Biochemist: The target is a CdiI immunity protein domain-containing protein from Mycobacteriaceae, possibly just one domain of it, and the binder is an 80-residue minibinder.

Target sequence: MNDGSVSRELYQFLATNFHQDWDLEADDWQGIVDNYVDEDPTPAPLLRLAEQIDELRKSRPEPQLKEFLVRQVGVHYGPAPLTYDEWLKEVANRFRGRVAEAGPGITPPQV

Starting binder: SEQLDLLIRYAREKGASEAIVAEVEAQYRRYLAKRAERERNPKPPKGYADPEAPEYTEEGIIRYRQKLQGLVDRRLAALQ

In silico complex, binder last:
């Protein structure tokens, strides 16, 4: 169990993709997630991240979740009007959705 | 650039191919160019701003290097 209540993998995803300059790489958080998936669409690590995100969301109520993400992890993305809980739920859902779109035997068209 | 040197060393120590090394070097240089362009044409802060959030610093150059180290790790893991 991590004393910080987050795996190294999830910590690294959040800290390095939502840092102070996150918006040089994408217009919104969806773009950040999509870029991450496109760099390596291997399903197992992406599904593991989604699960770890949901575990983090359940580990503490919104004020403590926000404090952890902003102060300890260093997330500089502000999800308003969503709460951090709601935003992370959508991030996890987007990872799962991207994995489902790829499917075992069919790759979606890239446009 | 100390961060670029650290990234390249990390990739080679992990056994990344020279193609992977070139890829992450190119991405880091593109980031630095985008960052320099933003410094010449500053924009307002984006997204939600928590009054208690840390002020903007040079941490982004370190975090982006760490992002690309993660990309190396993911590329190598996918080869397993």
């Amino acid at each position: 169990m991590n004393d910080g209540s987050v795996s190294r993998e999830l910590y690294q995803f959040l800290a390095t993709n939502f840092h102070q300059d996150w918006d040089l790489e994408a217009d919104d958080w969806q773009g950040i997630v999509d870029n991450y998936v496109d760099e390596d669409p291997t399903p197992a690590p992406l599904l593991r991240l989604a699960e770890q995100i949901d575990e983090l969301r359940k580990s503490r109520p919104e004020p403590q979740l926000k404090e952890f993400l902003v102060r300890q992890v260093g997330v500089h993305y502000g999800p308003a009007p969503l709460t951090y809980d709601e935003w992370l739920k959508e991030v996890a859902n987007r990872f799962r959705g991207r994995v489902a779109e790829a499917g075992p035997g069919i790759t979606p068209p890239q446009v | 650039s100390e961060q670029l040197d650290l990234l390249i060393r990390y990739a080679r120590e992990k056994g990344a191919s020279e193609a992977i090394v070139a890829e992450v070097e190119a991405q880091y240089r593109r980031y630095l160019a985008k960052r320099a362009e933003r410094e010449r044409n500053p924009k307002p802060p984006k997204g939600y701003a928590d009054p208690e959030a840390p002020e903007y610093t040079e941490e982004g150059i370190i975090r982006y290097r760490q992002k690309l180290q993660g990309l190396v790790d993911r590329r190598l893991a996918a080869l397993q």

Where do they meet?

Structural biologist: At an acidic surface that includes target D21, D23, E25, E39 and D40. The binder covers it with its second and third helices and the loop between them. All the structures and outcomes we discuss are computed, not measured.

Biochemist: What does Y48→L do in the binder's loop?

Structural biologist: Y48 rests against target G78, P79 and A80, with a backbone hydrogen bond to G78. The candidate is expected to bind about as well as the start, which remains the incumbent. Leucine gives up the packing but keeps the backbone bond, suggesting that the ring adds little in this arrangement.

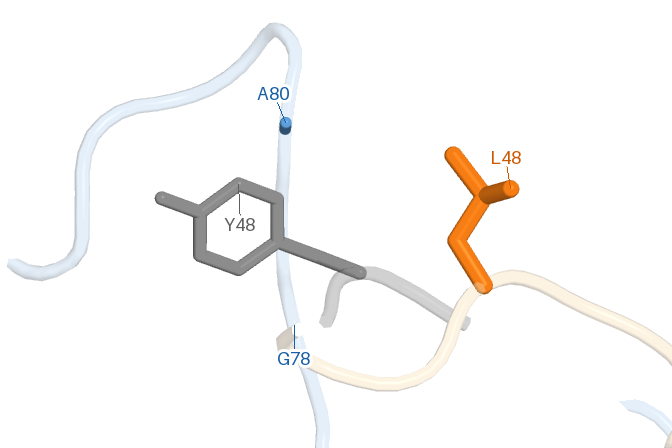
Y48→L near target G78 and A80, with the old binder overlaid on the new pose, the old side chain gray, the new one orange and target residues blue. Throughout, dashed lines are the polar contacts of just the one model drawn; the text follows the consensus of the predictions, so the two can differ.

Biochemist: And Y48→T, replacing the same ring?

Structural biologist: Again, predicted binding is about level, so tyrosine stays. Threonine also keeps just the bond to target G78, which presumably needs no particular side chain.

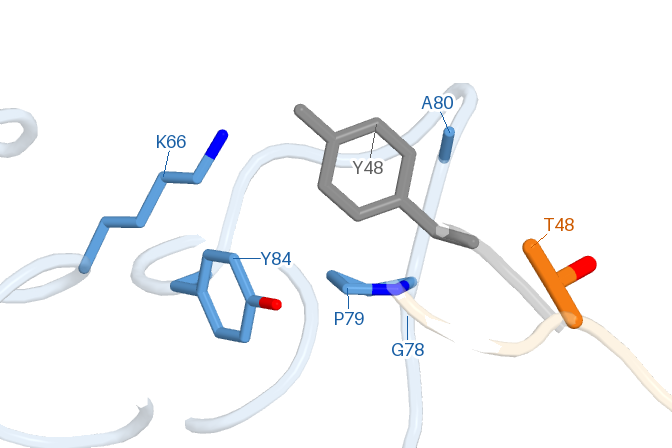
Y48→T with target K66, G78, P79, A80 and Y84.

Biochemist: What about R63→F/R74→W in the third helix?

Structural biologist: R63 lies against target A15 and H19, while R74 touches Y36 and D40 and forms a salt bridge with E39. This candidate is expected to be a far weaker binder. It cannot be placed reliably on the target, so its contacts are unknown. Trading flexible cations for bulky rings may suit an acidic surface poorly, but neither mutation can be singled out.

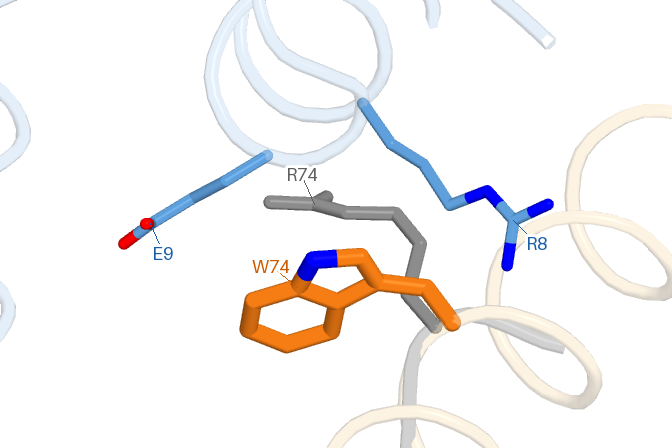
R74→W with target R8 and E9, the old binder overlaid on the new pose.

Biochemist: How does E55→R fare in the loop?

Structural biologist: E55 hydrogen-bonds to target Q20 through its backbone. With arginine, the candidate is expected to be a far stronger binder, and it becomes the incumbent. R55 forms a salt bridge with target D23, probably turning repulsion from the acidic patch into attraction. Nearby contacts change too: binder G47 gains backbone bonds to target W22 and G78, and binder Y48 now nestles among target Q20, W22, D23 and H76.

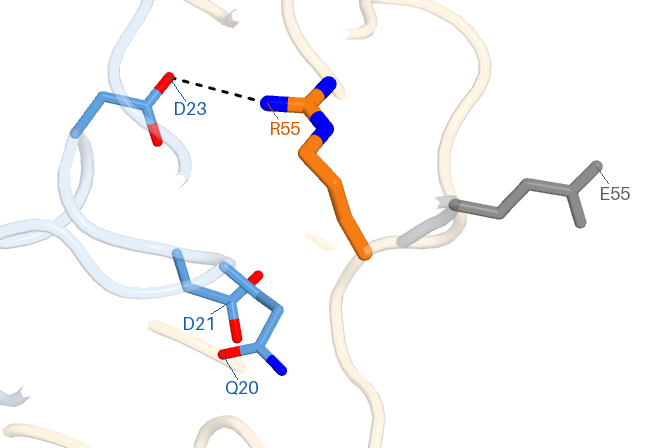
E55→R with target Q20, D21 and D23, the old binder overlaid on the new pose.

Biochemist: From that incumbent, what does Y48→Q/R55→D do?

Structural biologist: Besides its packing, Y48 hydrogen-bonds to target D23 and the Q20 backbone, and R55 pairs with D23. A much weaker binder is expected. Glutamine finds no lasting partner, aspartate only grazes target Q20, and the binder shifts position. Losing the ring and restoring a negative charge could both contribute.

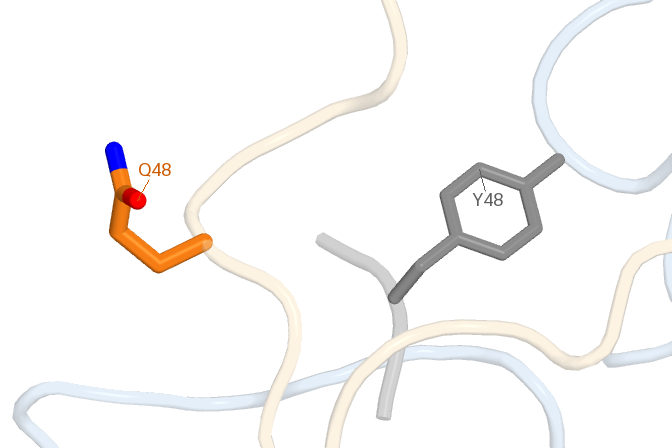
Y48→Q, the old binder overlaid on the new pose, with no target residue near enough to draw.

Biochemist: And R63→Q, in the third helix?

Structural biologist: In the incumbent, R63 leans on target H19. The mutation is expected to make a weaker binder, so arginine stays. Glutamine still touches H19 and adds a hydrogen bond to the target's Q20 backbone, but binder Y48 loses its packing against Q20, and binder K67 against target N17. Those losses, or the missing positive charge, may outweigh the new bond.

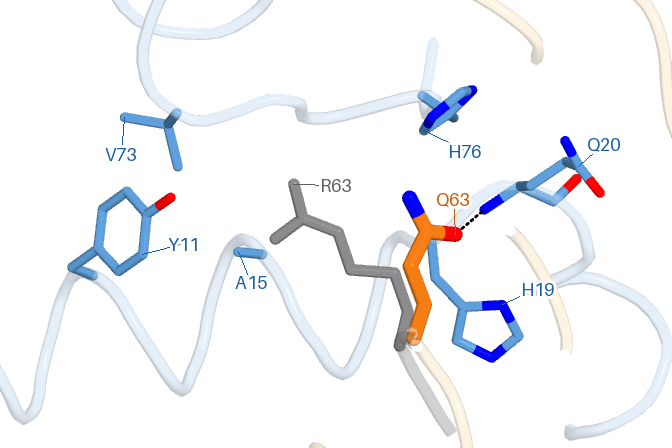
R63→Q with target A15, H19, Q20, V73 and H76.

Biochemist: Further along that helix, what about Q69→E?

Structural biologist: Q69 only brushes target Q12. No real change in binding is expected, and the incumbent stands. Glutamate brushes Q12 just as lightly, probably too peripheral for its charge to matter.

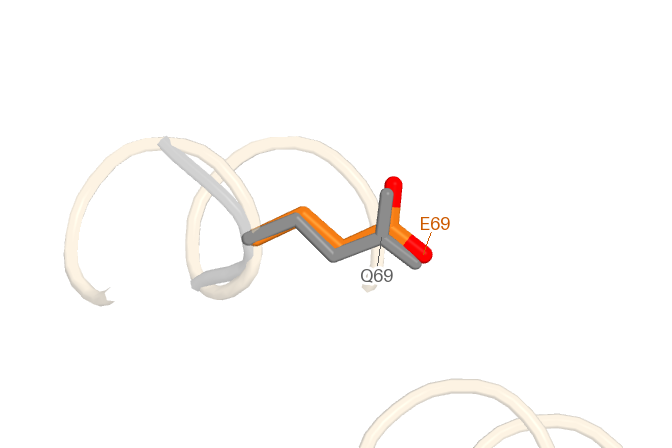
Q69→E, with no target residue near enough to draw.

Biochemist: What does K43→R do?

Structural biologist: This loop lysine has no persistent contact with the target. The candidate is expected to be neither a stronger nor a weaker binder, and is set aside. Arginine preserves the charge and likewise finds no regular partner.

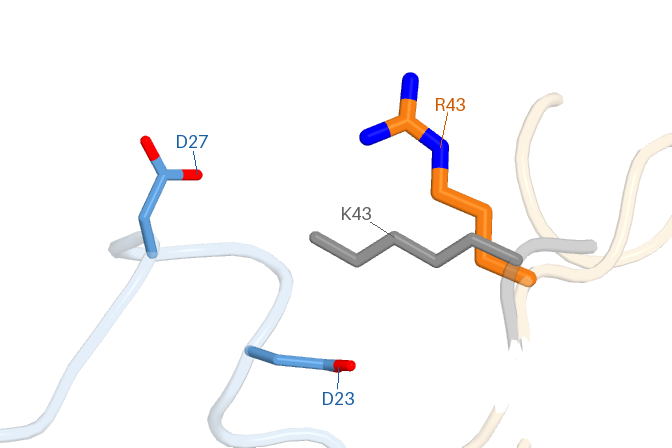
K43→R with target D23 and D27.

Biochemist: How about E59→Y/K67→N, both in the third helix?

Structural biologist: E59 hydrogen-bonds to target Q20. K67 lies along target T16, N17 and E25, with salt bridges to E25 and E39. Predicted binding is about the same, so neither mutation is kept. Tyrosine skims Q20, while asparagine replaces the bridges with hydrogen bonds to T16 and N17. Elsewhere, binder K34 gains a bridge to target E25 and binder R55 loses its bridge to D23. The gains and losses may cancel.

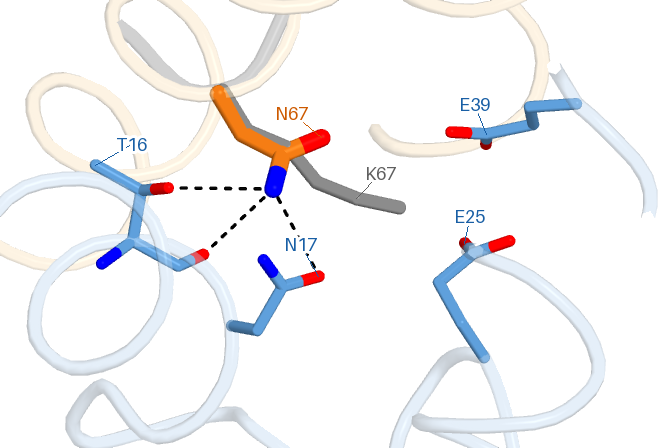
K67→N with target T16, N17, E25 and E39.

Biochemist: And K46→L in the loop?

Structural biologist: K46 makes only glancing contact with target W22. A comparable binder is expected, leaving the incumbent in place. Leucine hardly reaches W22 either, so its hydrophobic surface probably goes unused.

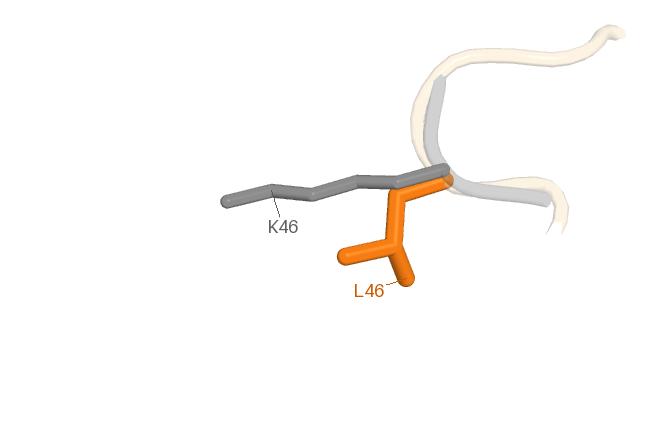
K46→L, with no target residue near enough to draw.

Biochemist: What happens with R74→M?

Structural biologist: R74 rests on target Y36, hydrogen-bonds to the backbones of Y36 and D40, and pairs with E39. The candidate is expected to bind about equally well and is not carried forward. Methionine retains only the Y36 packing, which suggests that a long, flexible side chain can suffice here without a charge.

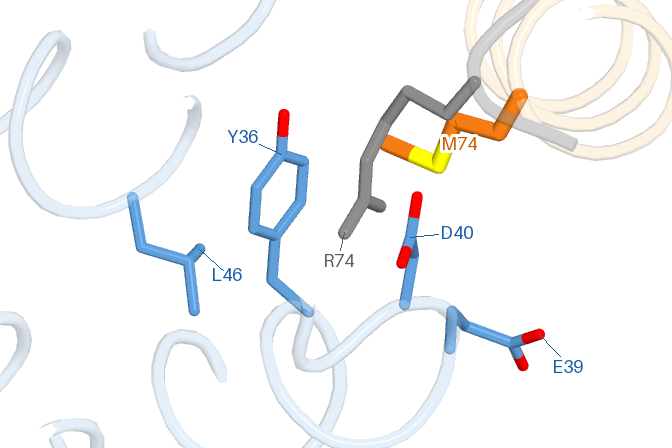
R74→M with target Y36, E39, D40 and L46.

Biochemist: And A49→V/R74→Y?

Structural biologist: A49, in the loop, bonds backbone to backbone with target H76, and R74 holds Y36, E39 and D40 as before. Here the expectation is a far weaker binder. Valine keeps the backbone bond and adds packing against target V70 and H76. Tyrosine touches and hydrogen-bonds to D40 but loses Y36 and E39. Since methionine keeps Y36 and is tolerated, losing that packing may matter, though valine could share the blame.

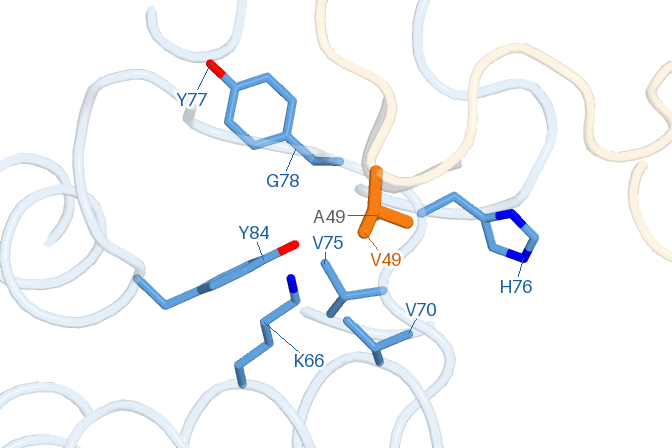
A49→V with target V70, V75, H76, Y77 and G78.

Biochemist: What does A49→P do on its own?

Structural biologist: It replaces the alanine bonded to the target's H76 backbone. Binding is predicted to be essentially unchanged, and alanine stays. Proline has no amide hydrogen and loses that bond, but fits against target V70, H76, Y77 and G78, which may compensate.

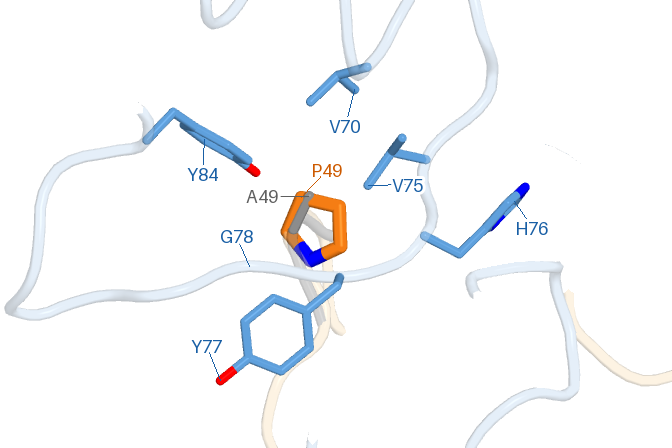
A49→P with target V70, H76, Y77 and G78.

Biochemist: How does Y48→H/R55→N compare?

Structural biologist: Y48 sits among target Q20, W22, D23 and H76, and R55 bridges to D23. The pair is expected to give a much weaker binder. Histidine makes only faint contacts, asparagine scarcely reaches target Q20, and binder G47 loses its bond to W22. These shorter side chains seem unable to hold the loop in place, though their effects cannot be separated.

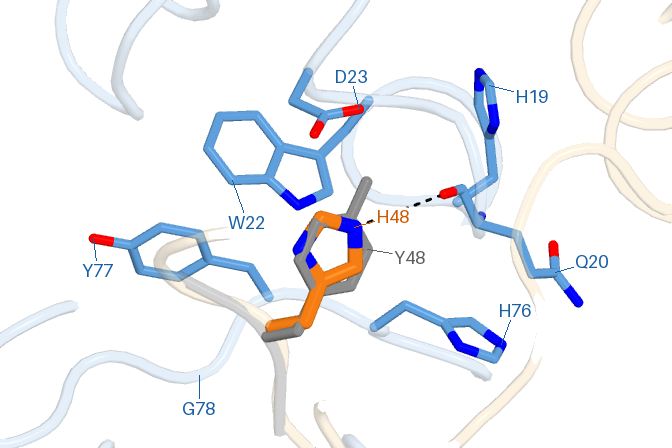
Y48→H with target Q20, W22, D23, H76, Y77 and G78.

Biochemist: What about I20→L/Y64→H?

Structural biologist: I20, in the second helix, has no stable target contact, and Y64, in the third, lies against target E25. This candidate is expected to be a stronger binder and becomes the incumbent, with both mutations. Leucine also stays out of the interface. Histidine keeps the E25 contact while touching and hydrogen-bonding to target H19, and binder K34 gains a salt bridge to E25. The smaller polar ring is a plausible cause, but an indirect effect of leucine remains possible.

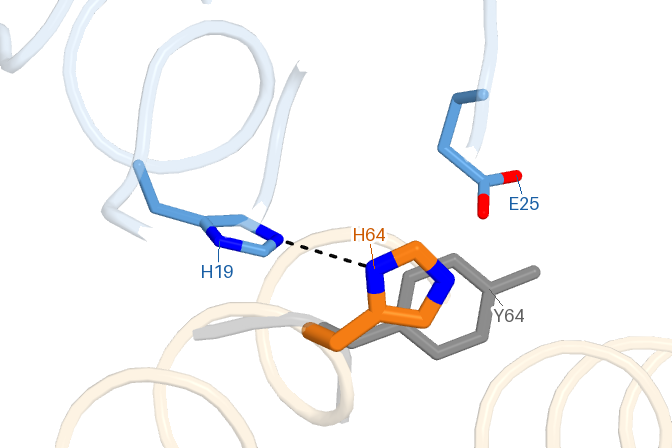
Y64→H with target H19 and E25.

Biochemist: On that background, what does A19→L/K67→T do?

Structural biologist: A19, in the second helix, has no regular target partner. K67 touches target T16 and N17 and pairs with E39. A far weaker binder is predicted. Leucine gains no lasting contact, and threonine holds only T16. Binder R74 also loses its bridge to target E39, although binder R75 gains one, and the binder's acidic E23 comes close to E39. Charge alone may not explain this, since the earlier candidate with N67 holds level. Threonine's branching suits helices poorly, but the accompanying mutations and backgrounds differ too.

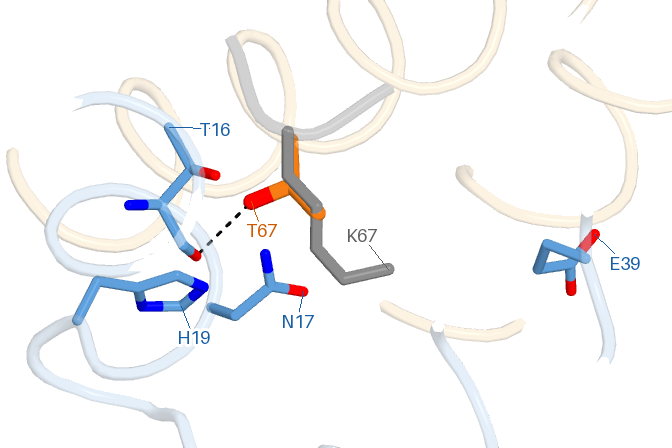
K67→T with target T16, N17, H19 and E39.

Biochemist: And Y48→T/Y56→F in the loop?

Structural biologist: Y48 still engages target Q20, W22, D23 and H76, whereas Y56 merely grazes D21. The result is expected to be a weaker binder, so the incumbent stays. Phenylalanine grazes D21 too, but threonine only skims target H76, Y77 and G78, and binder G47 loses its bond to W22. Y48→T is neutral in the starting design, so the ring may matter only in the loop arrangement that comes with R55. A cost from F56 cannot be excluded.

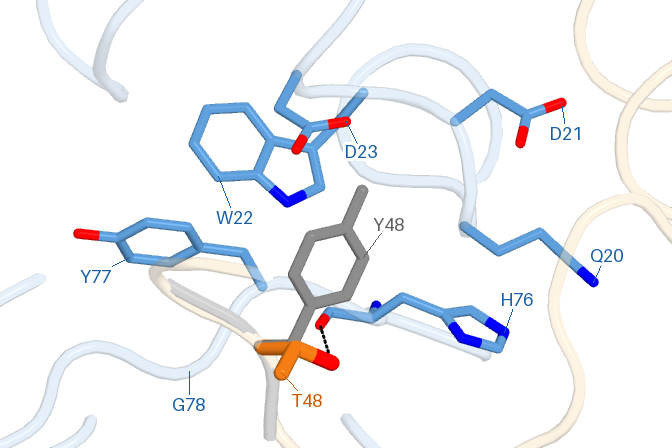
Y48→T with target Q20, W22, D23, H76, Y77 and G78.

Biochemist: Which design comes out best overall?

Structural biologist: The one carrying I20→L/E55→R/Y64→H, which is expected to be a far stronger binder than the start.

Its sequence: SEQLDLLIRYAREKGASEALVAEVEAQYRRYLAKRAERERNPKPPKGYADPEAPRYTEEGIIRHRQKLQGLVDRRLAALQ

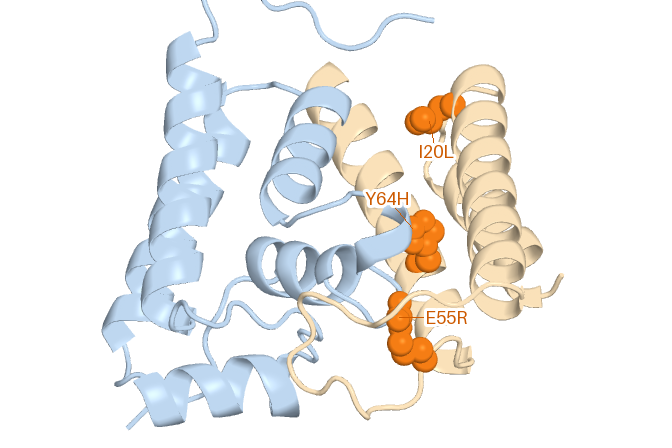
The whole final complex, with the target pale blue, the binder pale orange and side chains that differ from the start as orange spheres.

Biochemist: So what does this target want from a binder?

Structural biologist: The predictions favor long, positive side chains facing its acidic surface, most clearly binder R55 beside target D23. Binder K34, R35 and R38 also pair with target E25, D21 and D23, though no candidate varies them. With R55 present, they favor tyrosine at binder position 48, between target Q20, W22, D23 and H76 and flanked by backbone bonds.

In the binder's third helix, they favor arginine at 63 and histidine at 64 near target H19, the latter seen only together with L20. Lysine suits position 67, by target T16, N17 and E39, and position 74 takes a flexible arginine or methionine against target Y36.

They argue against acidic residues at binder position 55 and glutamine at 63. Shrinking Y48 once R55 is present, or placing threonine at 67 or aromatic rings at 63 or 74, also looks risky, though that evidence comes from paired mutations. The substitutions at peripheral binder positions 43, 46 and 69 offer no predicted gain.